Student: How does a small protein grip an exposed strand edge? The backbone there needs hydrogen-bond partners, while the greasy side chains beside it need shelter from water. That is the problem posed by this polymer-forming cytoskeletal protein, or possibly one domain of it.

The target sequence is: MAMLKKEEELPRSSGEVNAVLGRGTEFEGKLTFEGEVRIAGKFTGEIFSKDRLQIDDSARIKAEISTGSLVVYGEITGNIRATQLVELKASARVKGNIETPSLVIERGVIFEGSCKMENLGKGGATVTALPKAEEKK

The starting 81-residue minibinder is: GTRRFVLIRRKKDGREVRKEITVTLFSKEEKGRKVNILDLNITQDNGKTLRLRLEFYYKKGQSPEAFAAKLLFQLFNFIFQ

Modelled complex:
């Protein structure tokens, strides 16, 4: 008999195979993946992928991150390199340096660090908003 | 070791989605520390895949097998969405 149970839950993702590191998890180490991954727990270390990573609002990440695209709702401390896009959603808090050809920052984001728009696929850097948001005590 | 699981979810329209999951857990020594490695491969019957590797250090009082089982439970709940 299978140890894993099927459930009657509706999919909400893009229909792709996804993985979630759920709330209450805490990892220290290296994560490498192909596909789409969401992190909702605590992670310390290194994250590598060519594909999409999403950091949920409950997530607390202290890591060096290299992805294809990255969507952030939660908290990241560390350096981020994304070859396609970094999108910081309104609840995001990021401390560190970002390198990506395309950066989208929503209103309300707390970002402390620098952003470098290099030729990760040639020029054409896009910065929707300057990192002027700063945390006041 | 390596274990293989097949998960089947029946959709409202009666269609079945079959996912094959291969989980490998082993350890290696790196600079005098034991590093546990969890490899996860998920293949859906439509050809889509996910490959994931977690490399994590041993923590006192933590069984790598129990830790992997907890992770798989969380991943299983998500995969069936």
């Amino acid at each position: 008999m299978a140890m894993l149970k099927k459930e009657e839950e509706l999919p909400r993702s893009s229909g792709e195979v996804n993985a979630v590191l759920g709330r209450g998890t805490e990892f220290e180490g290296k994560l490498t993946f192909e596909g789409e991954v969401r992190i909702a727990g605590k992670f310390t270390g290194e994250i590598f992928s060519k594909d999409r990573l999403q950091i949920d609002d409950s997530a607390r990440i202290k890591a060096e991150i290299s992805t294809g695209s990255l969507v952030v709702y939660g908290e990241i401390t560390g350096n981020i390199r994304a070859t396609q896009l970094v999108e910081l959603k309104a609840s995001a808090r990021v401390k560190g340096n970002i390198e990506t050809p395309s950066l989208v920052i929503e209103r309300g984001v707390i970002f402390e660090g620098s952003c470098k728009m290099e030729n990760l696929g040639k020029g054409g850097a896009t910065v929707t908003a300057l990192p002027k948001a700063e945390e006041k005590k | 070791g390596t274990r293989r699981f097949v998960l089947i979810r029946r959709k409202k329209d009666g269609r079945e989605v079959r996912k094959e999951i291969t989980v490998t857990l082993f350890s290696k020594e790196e600079k005098g520390r034991k590093v546990n490695i969890l490899d996860l491969n998920i293949t859906q019957d439509n050809g889509k895949t996910l490959r994931l590797r977690l490399e994590f250090y041993y923590k006192k009082g933590q069984s790598p097998e129990a830790f992997a089982a907890k992770l798989l439970f969380q991943l299983f709940n998500f995969i069936f969405q």

Tutor: All structures and outcomes here are computed, so any statement about binding is a prediction from a modelled interface, with no measurement behind it. The binder's fourth strand pairs with the target through backbone hydrogen bonds: binder R51 to target E34, R53 to T32, and E55 to K30. The binder's helix lies over target V20, L21, G22 and F27. Each step mutates the parent sequence, meaning the best design so far, and is compared with it.

Student: The first step is F5M, L52H and F80W. Binder L52, on the pairing strand, rests against target L31 and F33, while the other two have no lasting contact. What happens?

Tutor: The ranking is essentially unchanged, and the parent sequence stays. H52 meets target A19 and F33 and hydrogen-bonds to the E34 backbone. That bond may offset the packing lost around target V17 as the binder shifts.

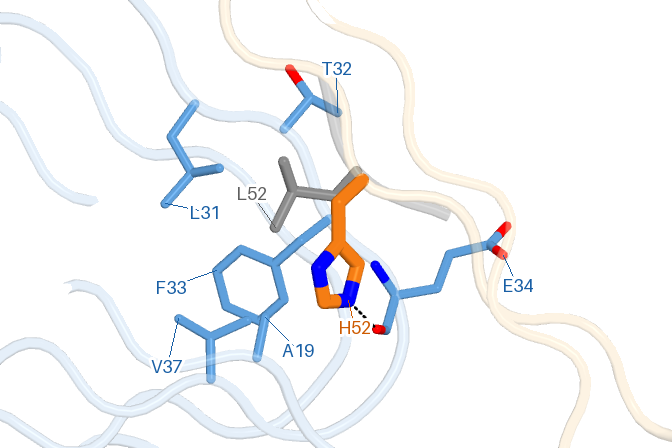
Binder L52H near target A19, L31, F33 and E34, with the old side chain gray, the new one orange and target residues blue. Dashes in these pictures mark polar contacts in a single prediction; the discussion ignores those that don't recur across predictions.

Student: What about I8E, R9Y and Q74L? On the binder's first strand, I8 is clear of the target and R9 grazes target P11. Helix residue Q74 lies against target G22.

Tutor: This variant underperforms in silico and is dropped. It has no reliable placement, so contacts cannot explain the result. A charge replacing isoleucine could disturb the fold, or losing the amide could matter.

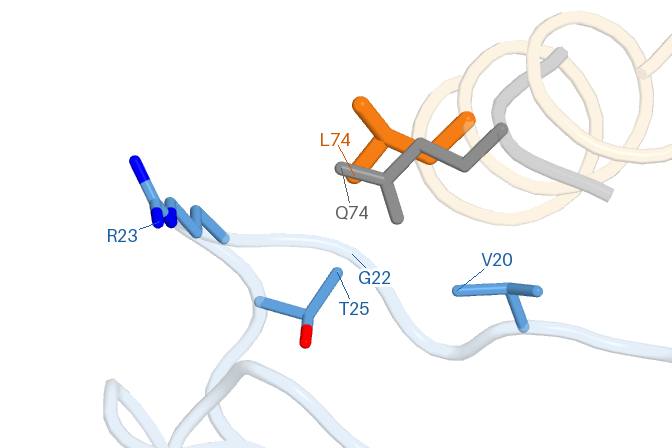
Binder Q74L beside target V20, G22, R23 and T25.

Student: And L54I alone? That pairing-strand leucine contacts target F27 and L31.

Tutor: It ranks about level, so L54 stays. Isoleucine reaches the same residues despite a shift in pose, suggesting that this greasy patch accepts either shape.

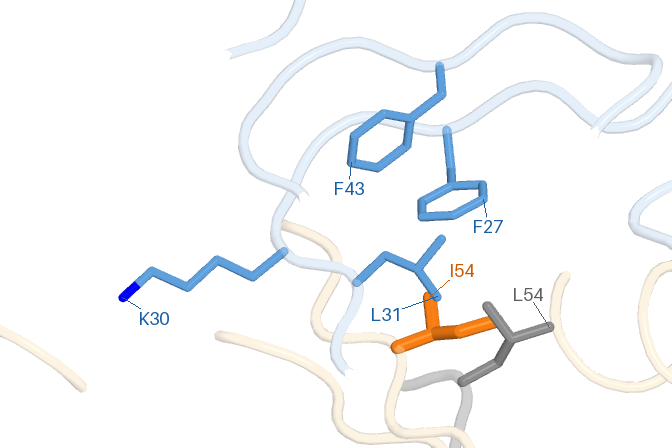
Binder L54I with target F27, K30 and L31.

Student: Next is L50V, earlier on that strand, where leucine touches target V17, N18, A19 and G35.

Tutor: The mutation is predicted to improve binding and enters the parent sequence. Valine keeps only target V17, but in the shifted pose binder L52 gains target V37, while binder Q74 loosens from target G22. A compact, beta-branched residue suits a strand and may let this one settle better, even though it touches less itself.

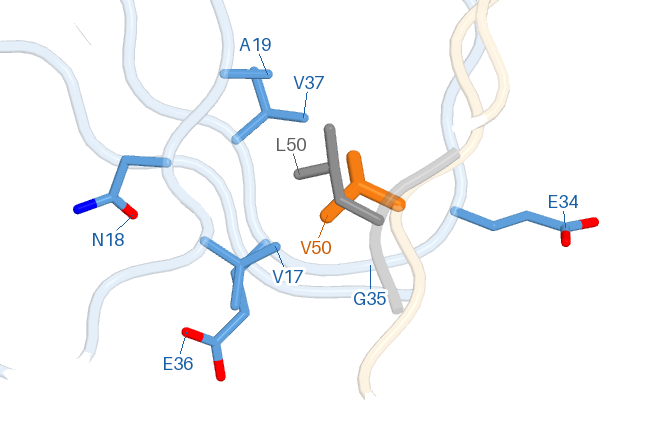
Binder L50V among target V17, N18, A19 and G35.

Student: How do I42S, L52W and Q74E fare? Binder L52 now nestles among target A19, V20, L31, F33 and V37. Binder I42, on the third strand, brushes target A19, and Q74 skims target G22, R23 and T25.

Tutor: They rank far worse and are discarded. No dependable pose emerges. Tryptophan may be too large for such an enclosed spot, though either accompanying mutation could contribute.

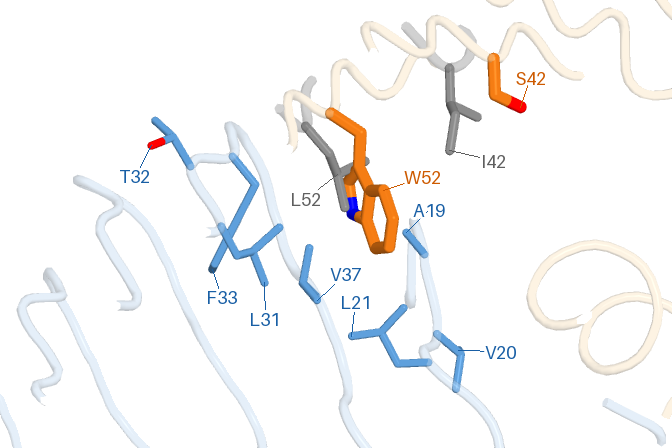
Binder L52W and I42S near target A19, L31, F33 and V37.

Student: What does K12I do, in a binder loop with no persistent target contact?

Tutor: It makes no appreciable difference to the ranking and is not kept. The pose moves, but isoleucine also stays clear of the target.

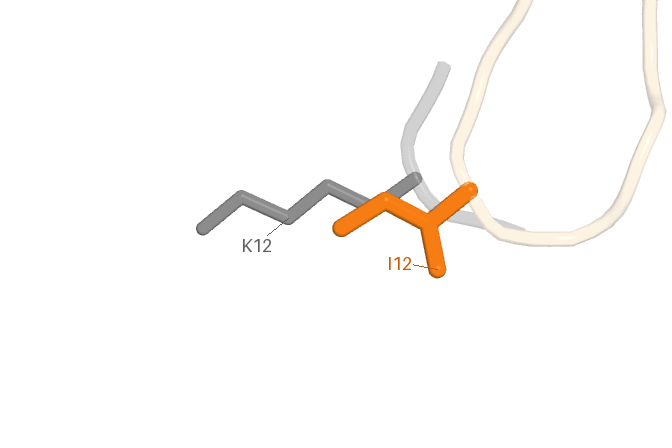
Binder K12I, with the old binder overlaid on the new pose and no target residue close enough to draw.

Student: Now take K19R, R51K and Q74Y. Binder K19, on the second strand, grazes target E16, R51 pairs with the target E34 backbone, and Q74 still skims the target loop around G22.

Tutor: The modelled interface holds steady, as does the parent sequence. Binder R19 brushes target V17, K51 keeps the backbone bond, and Y74 lies on target G24 and T25. Binder V50 also reaches target A19. Lysine preserves both charge and pairing, which may explain why it is tolerated.

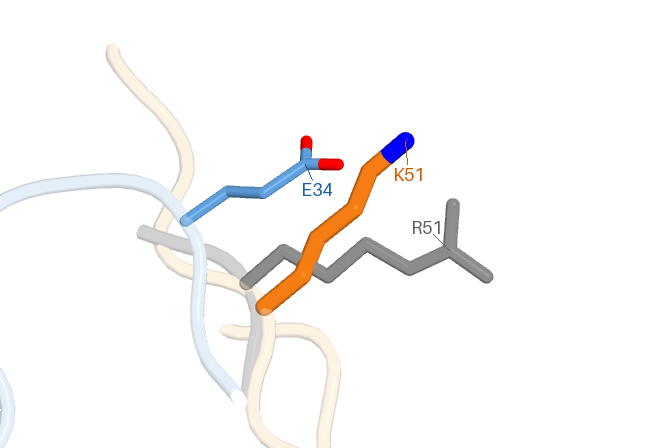
Binder R51K beside target E34.

Student: And L54F, F56W and F67L? All three touch target F27, the first two from the pairing strand and the last from the helix. Binder L54 also meets target L31.

Tutor: This combination outperforms the parent sequence in silico and replaces it. All three still contact target F27, and F54 extends to target L21. Binder Q74 settles on target G22 and hydrogen-bonds to the G24 backbone, while binder L52 loses target V37. Larger rings on the strand and a smaller helix residue may fit the patch better, but the credit belongs to the group.

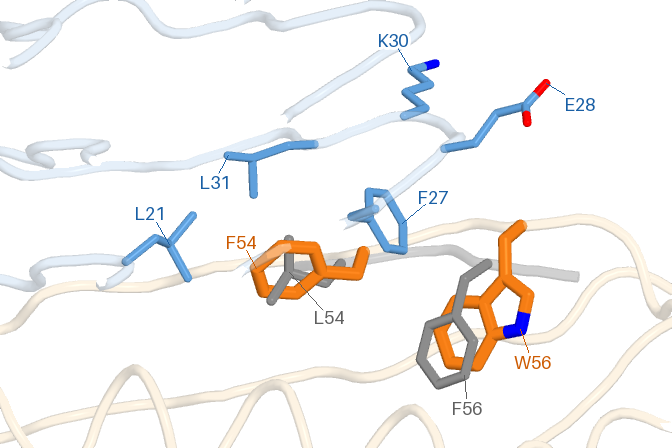
Binder L54F and F56W against target L21, F27 and L31.

Student: What of I42R, where isoleucine only just reaches target A19?

Tutor: It ranks neither better nor worse, so I42 remains. Arginine merely brushes target N18. Elsewhere, binder Q74 gains a backbone bond with target G22, while binder R51 loses a salt bridge to target E34. These and some packing changes may cancel out.

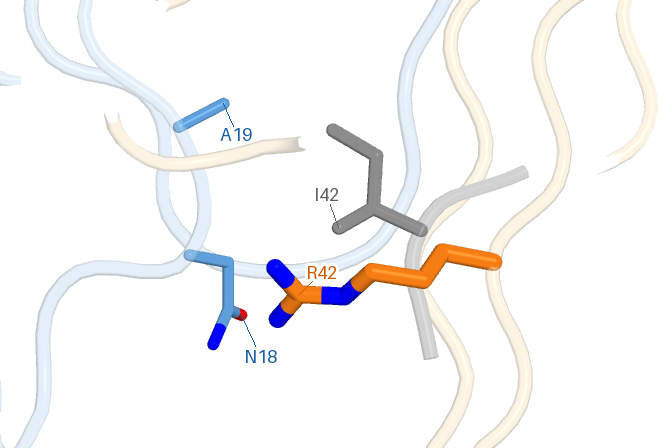
Binder I42R near target N18 and A19.

Student: Then Q74N? The binder's glutamine covers target G22, G24 and T25 and bonds to the G24 backbone.

Tutor: Predicted binding is about the same, and glutamine stays. Asparagine covers less of the loop but keeps the bond to target G24, so a shorter amide seems sufficient.

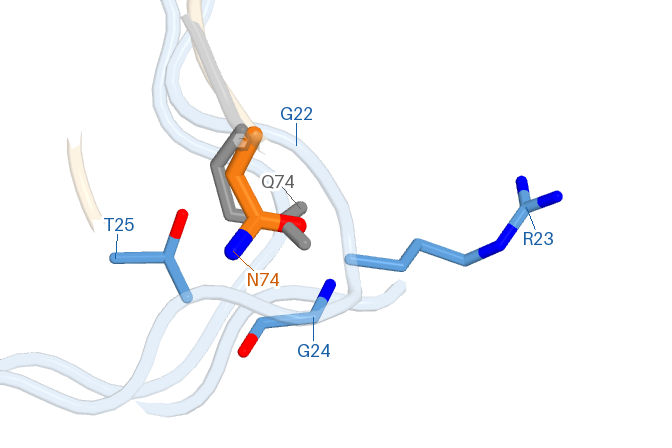
Binder Q74N beside target G22, G24 and T25.

Student: Farther along the helix, F78 leans on target V20 and G22. How does F78M do?

Tutor: It comes out even and is not adopted. Methionine makes the same contacts, so the aromatic ring appears dispensable.

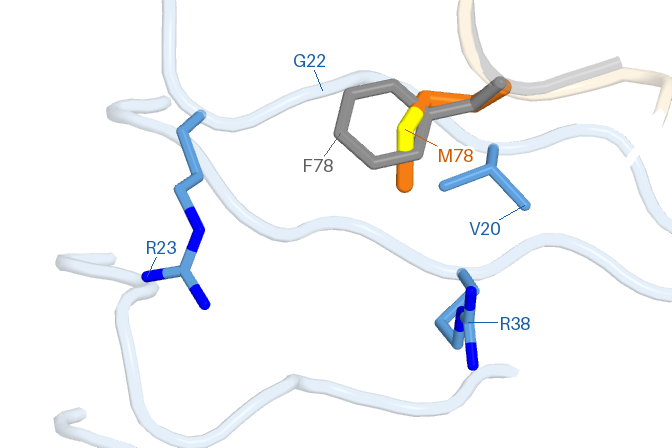
Binder F78M near target V20 and G22.

Student: Consider E55Q, L75I and F78Q. Binder E55 pairs with and rests against target K30, helix residue L75 touches target A19 and L21, and F78 covers target V20 and G22.

Tutor: The modelled interface improves, and all three join the parent sequence. Binder Q55 keeps the contacts with target K30, I75 retains only target L21, and Q78 only target V20. Those contacts do not explain the gain. Glutamine may suit a partly exposed helix position, but no mutation is isolated here.

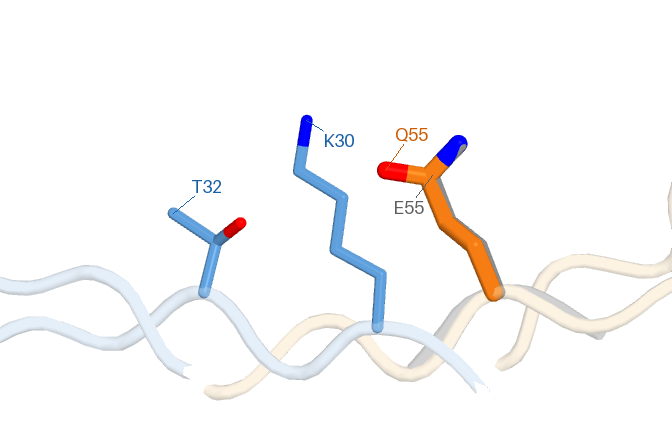
Binder E55Q with target K30 and T32.

Student: What about R51K, W56F and L67F? Binder R51 pairs with and lies against target E34, and the other two flank target F27.

Tutor: They are predicted to impair binding and are set aside. Each replacement keeps its partner, while binder L52 gains target F33 and Q74 loses target G22. Since R51K was tolerated in an earlier combination, I suspect the two reversions, which would mean F54 works best alongside W56, L67 or both.

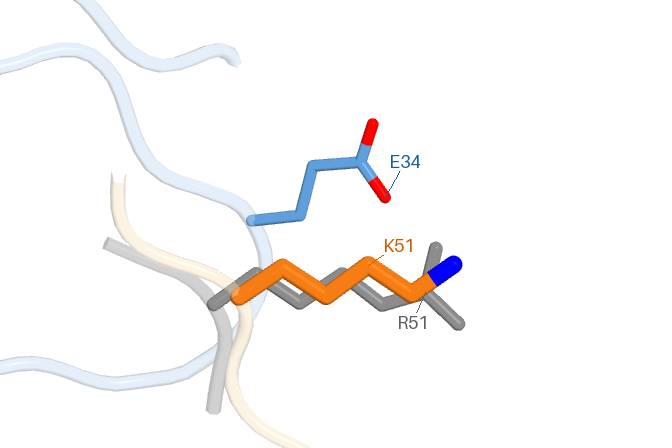
Binder R51K beside target E34, with the old binder overlaid on the new pose.

Student: Next come I42E, R51Q and Q55Y. Binder I42 grazes target V17 and A19, while R51 and Q55 pair with target E34 and K30.

Tutor: The variant ranks worse, leaving the parent sequence in place. Both backbone pairings survive, and binder E42 brushes target N18. Adding an acid and removing a positive charge may be unfavorable near target E16, E34 and E36, although the tyrosine could also be responsible.

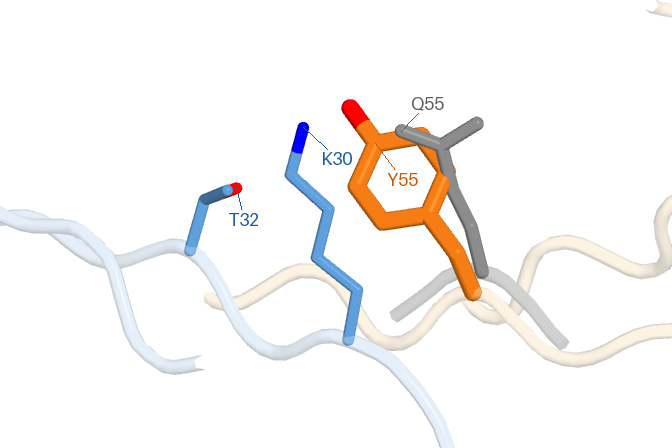
Binder Q55Y near target K30 and T32, with the old binder overlaid on the new pose.

Student: And V50Q, R51V and F54V? Binder V50 touches target V17 and N18, R51 meets target E34, and F54 spans target L21, F27 and L31.

Tutor: The modelled interface deteriorates sharply, so none is kept. Binder Q50 trades its packing for a bond to the target E36 backbone, V51 keeps its backbone pairing, and V54 reaches only target F27. Binder L52 loses target L31, and Q74 loses packing on target G22 and G24. Backbone pairing probably cannot compensate for so much lost cover.

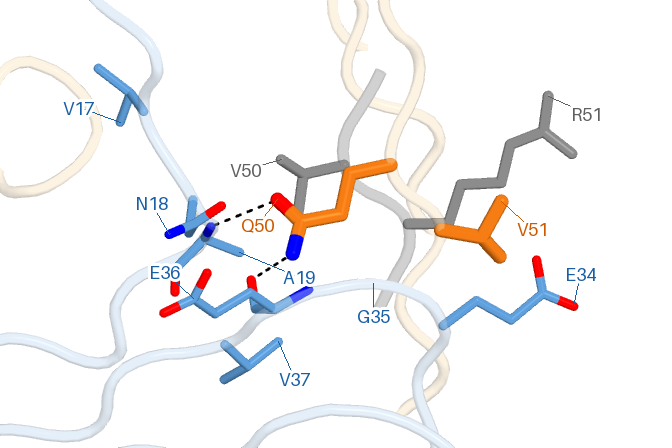
Binder V50Q and R51V near target V17, N18, E34 and E36.

Student: How about R53E, F54I and L67Q? Binder R53 pairs with target T32, F54 spans that same greasy patch, and helix residue L67 contacts target F27.

Tutor: This one underperforms badly in silico and is dropped, with no trustworthy pose to inspect. Isoleucine at 54 was tolerated earlier, though among different neighbors. Putting a polar amide against target F27, or reversing the charge at binder position 53, may add to the cost of losing the ring.

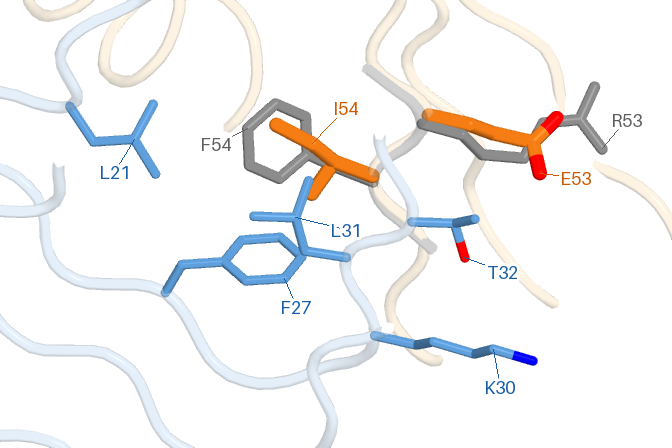
Binder F54I and R53E near target L21, F27, L31 and T32, with the variant overlaid on the earlier design's pose.

Student: What does Q44R do? That third-strand glutamine rests on target V17.

Tutor: It ranks worse, so Q44 stays. Arginine only skims target E16, V17 and N18. The longer, charged side chain apparently gives up a snug contact without gaining a firm salt bridge.

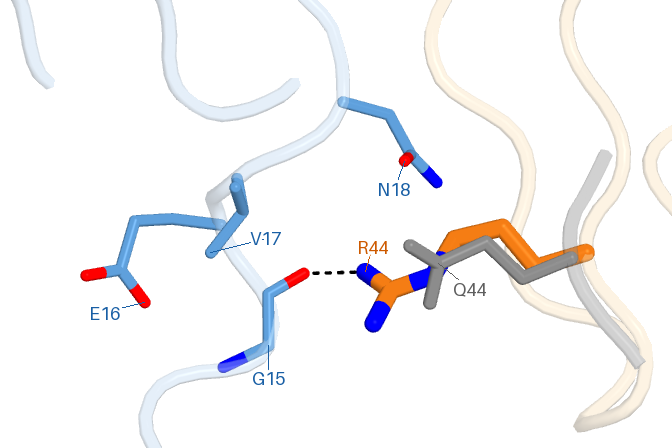
Binder Q44R near target E16, V17 and N18.

Student: Which design comes out best overall?

Tutor: The one carrying L50V, L54F, E55Q, F56W, F67L, L75I and F78Q. It ranks far better than the start, and its interface is predicted with confidence.

Its sequence is: GTRRFVLIRRKKDGREVRKEITVTLFSKEEKGRKVNILDLNITQDNGKTVRLRFQWYYKKGQSPEALAAKLLFQIFNQIFQ

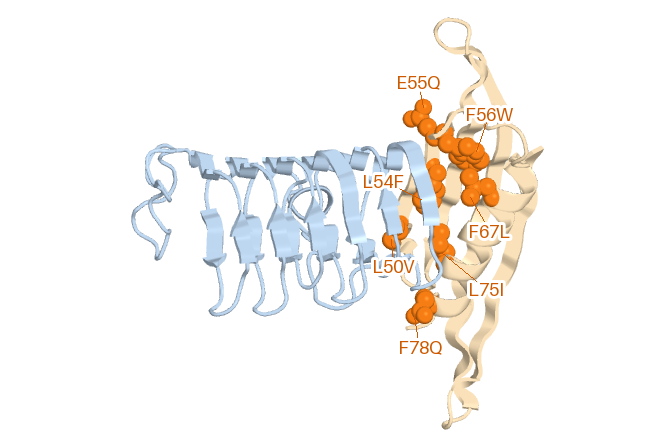
The final complex, with the target pale blue, the binder pale orange and side chains that differ from the start as orange spheres.

Student: So what does this target want from a binder?

Tutor: The predictions favor a strand that pairs through binder positions 51, 53 and 55 with target E34, T32 and K30, backed by well-fitted hydrophobic cover. Binder F54, W56, L67, L71 and I75 together shelter target L21, F27 and L31, and L52 fits among target A19, L31 and V37. Near target V17, they favor a compact valine at binder position 50 and glutamine over arginine at 44.

Around the rim, an amide at binder position 74 can bond to the target G24 backbone, though tyrosine is tolerated. Position 78 needs no ring, and binder K59 forms a salt bridge with target E28.

The predictions argue against great bulk at binder position 52, shrinking 54 to valine, a polar residue at 67, and added acids or lost positive charge along the binder's strands. Those warnings are tentative, because each comes from mutations made together.